# Shaping an antibody against a sulfur carrier protein

The target is the bacterial molybdopterin synthase sulfur carrier subunit. Its site comprises the N-terminal tail, adjacent strands and a neighbouring helix, and the binder is an antibody Fv.

Target sequence: MMSKIRTTIKFFASMKDAIGERERTVLLPEGSNVDYILKDLKNQYPKLAKMIDCSFIALNEEYALKHTLLKEGDSLAIIPPVSGG

Starting design: VH: EVKLQESGGGLVQPGGSMKLSCVASGFTLGFNFASWVRQSPEKGLEWVAEINGGFPDDATHYAESVKGKFIISRDDSKSRLYLQMNSLRAEDTGIYYCVLQDVLRPDSEYWGQGTSVTVSS VL: DIQLTQSPAFMAASPGEKVTITCSVSSSVSTLFLHWYQQKSETSPKPWIYGTSNLQSGVPVRFSGSGSGTSYSLTISSMEAEDAATYYCQQNQKYPITFGGGTKLEIK

Modelled complex:
Amino acid sequence: MMSKIRTTIKFFASMKDAIGERERTVLLPEGSNVDYILKDLKNQYPKLAKMIDCSFIALNEEYALKHTLLKEGDSLAIIPPVSGG
Amino acid sequence: EVKLQESGGGLVQPGGSMKLSCVASGFTLGFNFASWVRQSPEKGLEWVAEINGGFPDDATHYAESVKGKFIISRDDSKSRLYLQMNSLRAEDTGIYYCVLQDVLRPDSEYWGQGTSVTVSS
Amino acid sequence: DIQLTQSPAFMAASPGEKVTITCSVSSSVSTLFLHWYQQKSETSPKPWIYGTSNLQSGVPVRFSGSGSGTSYSLTISSMEAEDAATYYCQQNQKYPITFGGGTKLEIK
Repeated sequence: MMSKIRTTIKFFASMKDAIGERERTVLLPEGSNVDYILKDLKNQYPKLAKMIDCSFIALNEEYALKHTLLKEGDSLAIIPPVSGG
Repeated sequence: EVKLQESGGGLVQPGGSMKLSCVASGFTLGFNFASWVRQSPEKGLEWVAEINGGFPDDATHYAESVKGKFIISRDDSKSRLYLQMNSLRAEDTGIYYCVLQDVLRPDSEYWGQGTSVTVSS
Repeated sequence: DIQLTQSPAFMAASPGEKVTITCSVSSSVSTLFLHWYQQKSETSPKPWIYGTSNLQSGVPVRFSGSGSGTSYSLTISSMEAEDAATYYCQQNQKYPITFGGGTKLEIK
């Protein structure tokens, strides 16, 4: 039984600038879903909570529901809205 | 800064029970791996149990040697990890470490200093 | 269960010598799930190398890790006195999580 699954998180635009990374490979518990990652990101980056909540979330380049389970090798993109500044 | 402090160890007779506690500061338990690892001269390092913050429920996993005897649990409001140890045997003697690993940062893993458990008649 | 066998169990090295410690894994694991710990006397294990080859913060660059599948190693390019410790490998790909038996490294 797998203990962890590998997921790549891709950070775009202002999310990338705020975190300082374009992408990160993370090791999540088996059975994790999209909501799990988003909640953990908000917990670790509280100042980004609103940006995360307003971001478009894609799993393997397709829109993802919060309850969608993650699988080994999945790629999750966090794409914040465009700001007019 | 993350700091872990174990407590609750000591001397216990075979067949007895004991509850270990680990207090975490600077670290949120709910979404991260939390585990107990023990060490003895005879067996070296041995993973004991793990509890993961999971939605909707926490998932628990145990080494076969402790399944049915030990119960891992946590209280997120108190930032505490627990290990209830029942039906203790001499083979359970060792130093018990609290271990926390950040789900989003694989390089962020924290160990306490350990609490000593001696099961002897 | 995945068993990890370390070799040697004990070795001594002179300052400046190259040290290689091996970890043999009973079934293939991904390099992402093989880790190394350093433990000095009277202290808890310290994470040292994660995911086969990534040095933890503060680990001297003379340390490196390599391997794949069932064979992994930790190398010290030039032994220093402070490197005397016991080193453990660990896999966390599958439950139960397992550790190697350790390699005790002493300075001559």

All structures are modelled, and all binding effects are predicted from them rather than measured. Numbering runs sequentially along each chain, not by an antibody scheme. Each round alters the incumbent, the best design so far.

## The aromatic contacts and their neighbours

Q: Does heavy Phe31Tyr/Phe33Tyr/Arg105Leu push the predicted affinity up or down?

A: Down. In the incumbent, heavy Phe31 lies against target Tyr36, Lys39 and Asp40, heavy Phe33 meets target Lys4 and Pro29, and heavy Arg105 hydrogen-bonds to target Tyr45. The variant cannot be placed reliably, so its contacts are unknown, and no single change can be blamed.

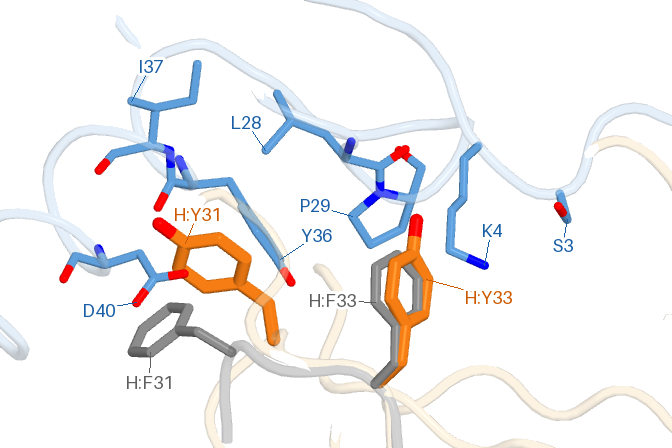
Heavy Phe31Tyr/Phe33Tyr is overlaid on the earlier pose, with old side chains gray, new ones orange and target residues, including Lys4, Pro29 and Tyr36, blue. These views use one predicted model apiece and draw its polar contacts as dashes; some don't hold up in repeat predictions, and the text doesn't count them.

Q: Is light Tyr95Ile an upgrade?

A: No, a predicted downgrade. Light Tyr95, in CDR-L3, rests on target Ser3 and pairs its backbone with target Met1. The new pose is uncertain, but a beta-branched isoleucine may support this pairing less well than the ring.

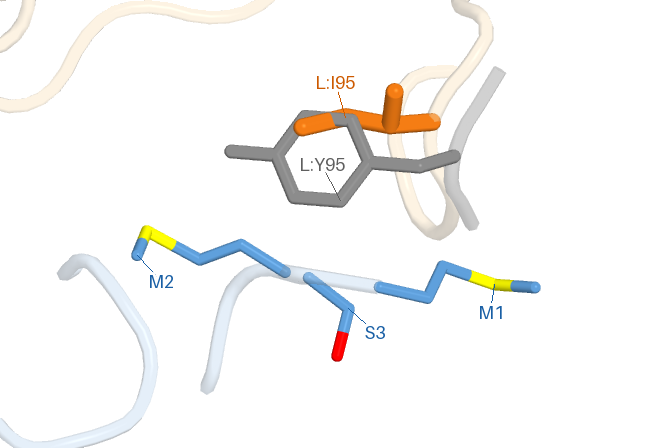
Light Tyr95Ile appears beside target Met1, Met2 and Ser3.

Q: Does heavy Thr28Ser with light Phe33Asp outperform the incumbent at binding?

A: No, it is predicted to underperform. Heavy Thr28 only grazes target Asn43, whereas light Phe33 covers target Lys4 and Leu27. Replacing that ring with a small charge is the likelier cost, though neither change is isolated and no dependable pose emerges.

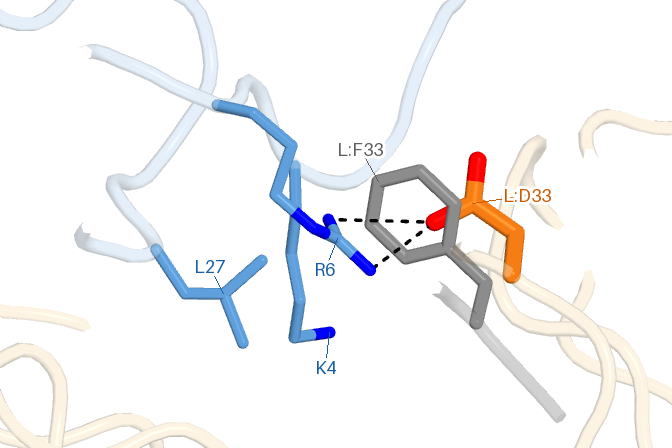
Light Phe33Asp is shown with target Lys4, Arg6 and Leu27.

Q: Would heavy Phe31Trp/Phe33Asp with light Phe33Thr be a stronger or a weaker candidate?

A: Weaker, by prediction. The ring facing the target helix grows, while the rings flanking target Lys4 disappear. Crowding or lost nonpolar contact could be responsible, but the variant's placement is too uncertain to tell.

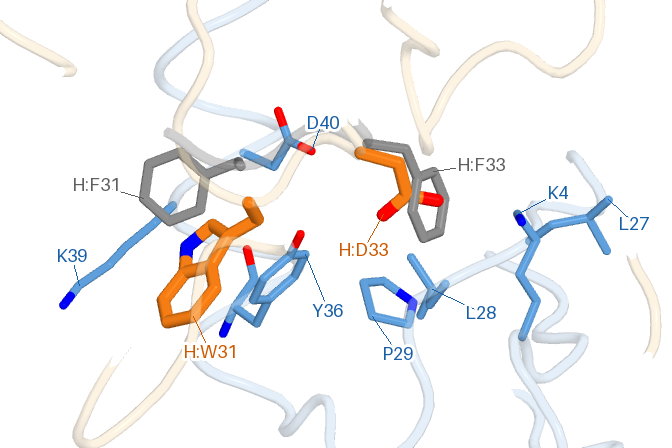
Heavy Phe31Trp/Phe33Asp is overlaid on the earlier pose near target Lys4, Pro29, Tyr36 and Lys39.

Q: I'm curious: does heavy Asn32Asp/Phe33Ile/Leu104Phe hold the target more firmly than the incumbent does?

A: No, less firmly in the model, and without a settled pose. Heavy Leu104 fits among target Val26, Asp40, Leu41 and Gln44, where phenylalanine may be too bulky. Heavy Asn32 brushes target Asp40, which could repel an aspartate, and the heavy Phe33 ring is lost too.

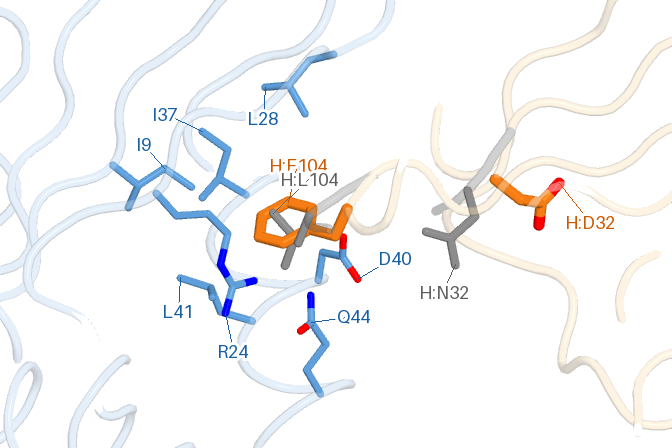
Heavy Asn32Asp/Leu104Phe appears with target Arg24, Asp40, Leu41 and Gln44.

Q: Does heavy Phe33Lys with light Tyr95Asn move the expected affinity up or down?

A: Down. The changes remove rings that touch target Lys4, Pro29 and Ser3. The new lysine might also be repelled by target Lys4, although no trustworthy pose supports this.

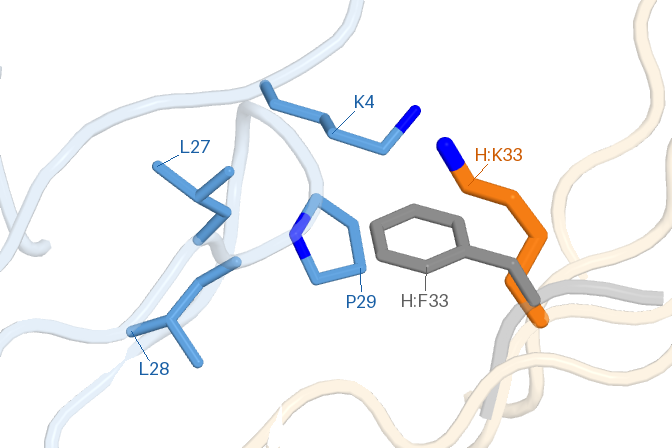
Heavy Phe33Lys is overlaid on the earlier pose beside target Lys4, Leu27 and Pro29.

Q: Is heavy Phe33Pro alone an upgrade?

A: No, a computed downgrade, attributable to this CDR-H1 position. The new contacts are unresolved, but proline probably covers target Lys4 and Pro29 less well than phenylalanine, and may distort the loop.

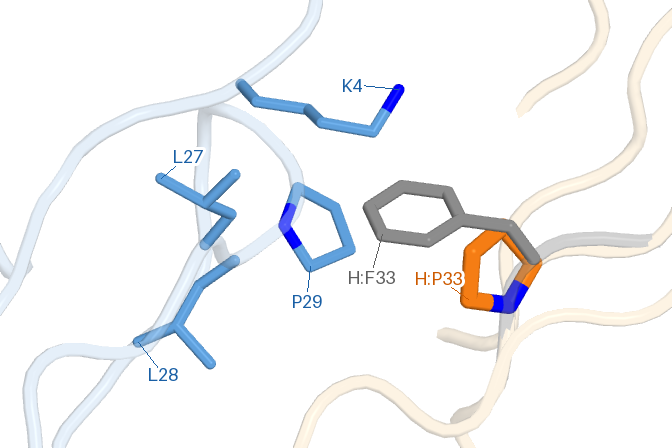
Heavy Phe33Pro is overlaid on the earlier pose near target Lys4, Leu28 and Pro29.

## CDR-H3 between strand and helix

Q: Does heavy Leu104Lys outperform the incumbent at binding?

A: No, it is expected to underperform, so the starting design remains. Heavy Leu104 nestles against target Val26 and Leu41 while its backbone hydrogen-bonds to target Arg24. The variant has no clear pose, but burying a charge in this partly nonpolar spot is plausibly costly.

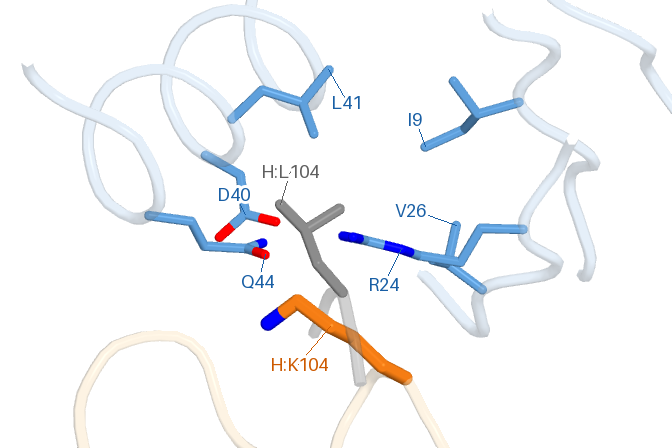
Heavy Leu104Lys is shown among target Arg24, Val26, Asp40 and Leu41.

Q: Would heavy Val103Thr make a stronger or a weaker candidate?

A: Far stronger, by prediction, and it becomes the incumbent. Valine simply leans on target Leu28. Threonine, similar in shape but bearing a hydroxyl, hydrogen-bonds to target Asp40 and pairs its backbone with target Leu27.

This anchor appears to seat the surrounding loops better. Heavy Glu50 gains a salt bridge to target Lys4, heavy Phe31 reaches target Asn43, and heavy Phe33 reaches target Leu27.

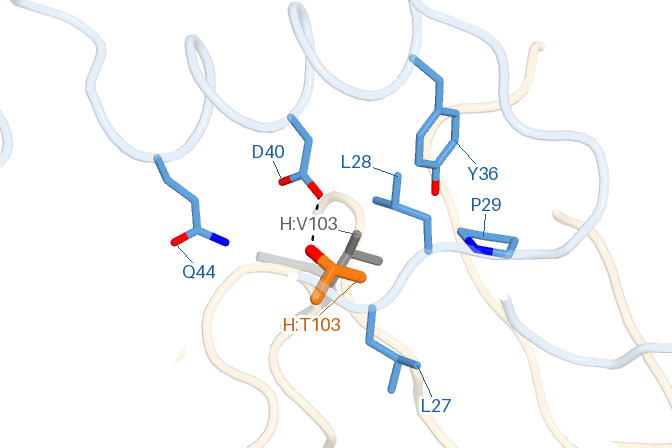
Heavy Val103Thr appears with target Leu27, Leu28 and Asp40.

## The light chain at the target's N-terminus

Q: Does light Leu32Gly/Lys94Tyr leave the target bound more firmly?

A: Yes, much more firmly in the model, and both changes carry forward. Light Leu32 lies against target Arg6 and hydrogen-bonds to it through the backbone, whereas glycine hardly reaches it. Light Tyr94, like the lysine, contacts target Met1 and Met2. Heavy Arg105 gains a hydrogen bond to target Gln44, while light Gln93 loses its packing against target Met2.

These contacts do not explain so large a gain. A ring may suit methionines better than a charge does, but neither change is tested alone.

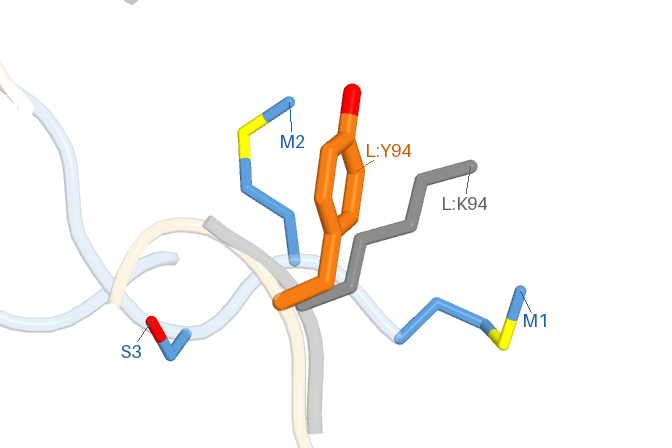
Light Lys94Tyr is shown beside target Met1, Met2 and Ser3.

## CDR-H3 and the surrounding loops

Q: Does heavy Pro56Asp/Thr103Ser with light Asn92Asp push the predicted affinity up or down?

A: Neither direction, it seems, so the incumbent stays. Heavy Ser103 keeps the hydrogen bonds to target Leu27 and Asp40, and light Asp92 keeps the backbone bond to target Ser3. Heavy position 56 has no lasting contact either way. Shifts elsewhere, including a salt bridge from heavy Arg105 to target Glu21, bring no net benefit.

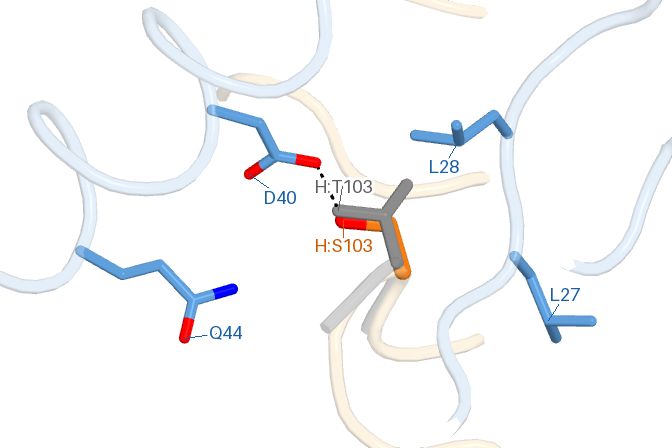
Heavy Thr103Ser appears with target Leu27, Asp40 and Gln44.

Q: Is heavy Thr103Ser/Arg105Gln/Glu109Ile an upgrade?

A: Yes, a predicted upgrade, and the new incumbent. Heavy Ser103 retains threonine's bonds and adds a side-chain hydrogen bond to the backbone of target Leu27. Heavy Gln105 gives up arginine's bonds to target Gln44 and Tyr45, but also removes a positive charge near target Arg24. Heavy position 109 makes no steady contact before or after, and heavy Pro106 shifts from target Thr25 to Val26 and Leu27. Relieved repulsion and the added bond may both help, but their effects cannot be separated.

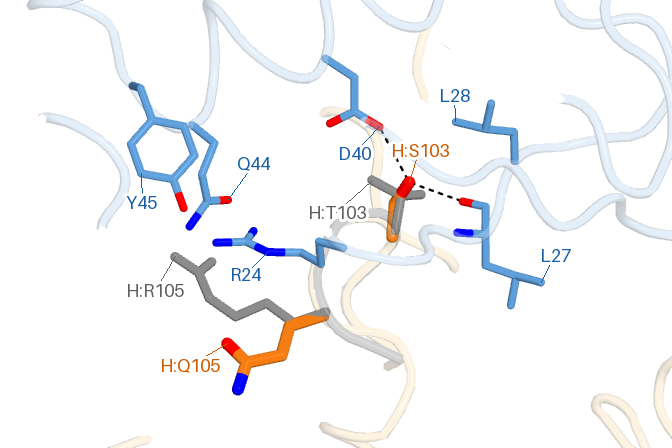
Heavy Thr103Ser/Arg105Gln is shown with target Arg24, Leu27, Asp40 and Tyr45.

Q: Does heavy Phe31Trp/Phe33Glu with light Asn92Leu outperform the incumbent at binding?

A: No, it is predicted to underperform badly. Heavy Phe33 now spans target Lys4, Leu27, Leu28 and Pro29, a largely nonpolar patch that probably suits glutamate poorly. With no reliable pose, disruption at the helix or at target Ser3, the partner of light Asn92, is also possible.

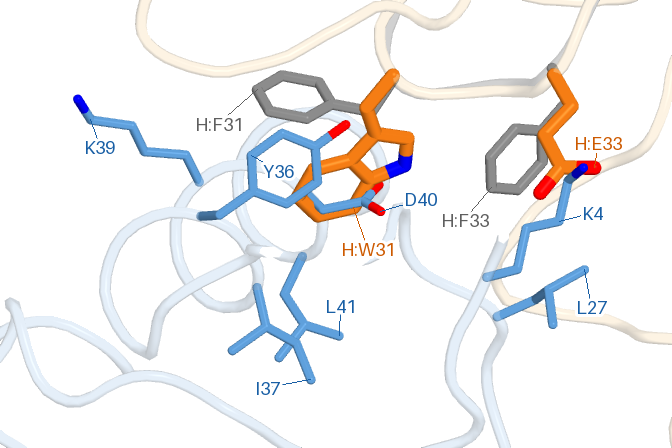
Heavy Phe31Trp/Phe33Glu is overlaid on the earlier pose near target Lys4, Leu27, Tyr36 and Asp40.

Q: Would heavy Asp102Gly/Pro106Arg with light Tyr94Gln be a stronger or a weaker candidate?

A: Far weaker, by prediction. Heavy Pro106 sits on target Val26 and Leu27, whereas arginine loses that contact and approaches the like charge of target Arg6, a plausible penalty. Heavy position 102 trades a glancing contact with target Gln44 for one with Leu27, and light Gln94 still meets target Met1 and Met2. Glycine's flexibility or the missing ring could nevertheless contribute.

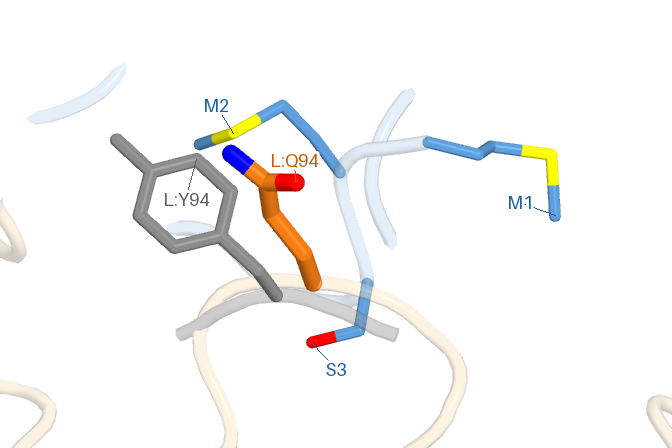
Light Tyr94Gln appears beside target Met1, Met2 and Ser3.

Q: I'm curious: does heavy Phe33Val leave the target bound more firmly?

A: No, much less firmly in the model. Valine keeps target Lys4 but loses Leu27, Leu28 and Pro29. Heavy Ser103 also loses its bonds to target Leu27, and heavy Leu104 leaves target Val26. New contacts from heavy Phe31 and Phe55 fail to compensate. Being nonpolar seems insufficient here, and the ring's reach may help hold CDR-H3 against the strand.

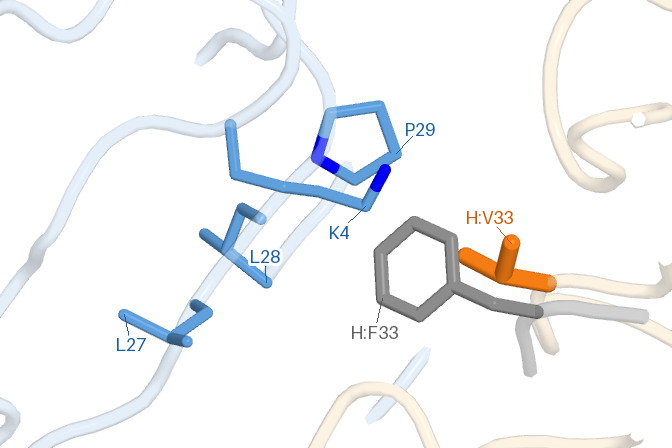
Heavy Phe33Val is shown with target Lys4, Leu27, Leu28 and Pro29.

## The whole interface

The best design carries heavy Val103Ser/Arg105Gln/Glu109Ile and light Leu32Gly/Lys94Tyr. It is predicted to bind far better than the start, with a confidently modelled interface.

Final design: VH: EVKLQESGGGLVQPGGSMKLSCVASGFTLGFNFASWVRQSPEKGLEWVAEINGGFPDDATHYAESVKGKFIISRDDSKSRLYLQMNSLRAEDTGIYYCVLQDSLQPDSIYWGQGTSVTVSS VL: DIQLTQSPAFMAASPGEKVTITCSVSSSVSTGFLHWYQQKSETSPKPWIYGTSNLQSGVPVRFSGSGSGTSYSLTISSMEAEDAATYYCQQNQYYPITFGGGTKLEIK

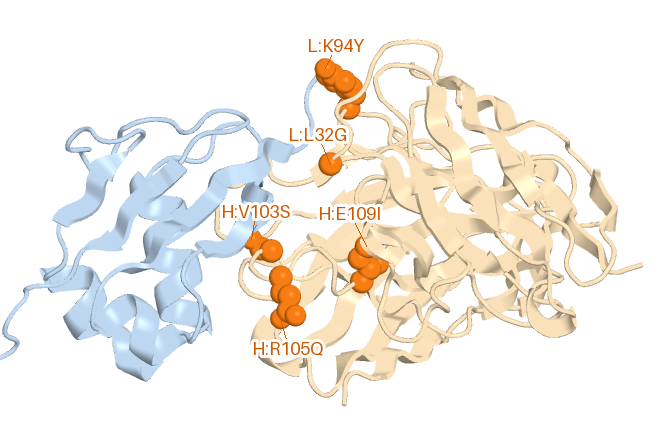
The final complex shows the target in pale blue and the binder in pale orange, with side chains that differ from the start as orange spheres.

At the centre, the predictions favor phenylalanine at heavy 33 over target Leu27 to Pro29, a small hydroxyl side chain at heavy 103 for target Leu27 and Asp40, and leucine at heavy 104 against target Val26 and Leu41. Heavy Glu50 supplies a countercharge for target Lys4.

Around these, the favored design has aromatic residues at heavy 31 on the helix, light 33 on the strands, and light 94 and 95 along the tail, where CDR-L3 also makes backbone hydrogen bonds. Of those rings, only light Tyr95 is tested alone. Support for light Gly32, heavy Gln105 and heavy Pro106 likewise comes from combined changes.

The predictions discourage shrinking heavy Phe33, putting isoleucine at light 95 or placing lysine at heavy 104. More tentatively, they discourage positive charges near target Arg6 and Arg24.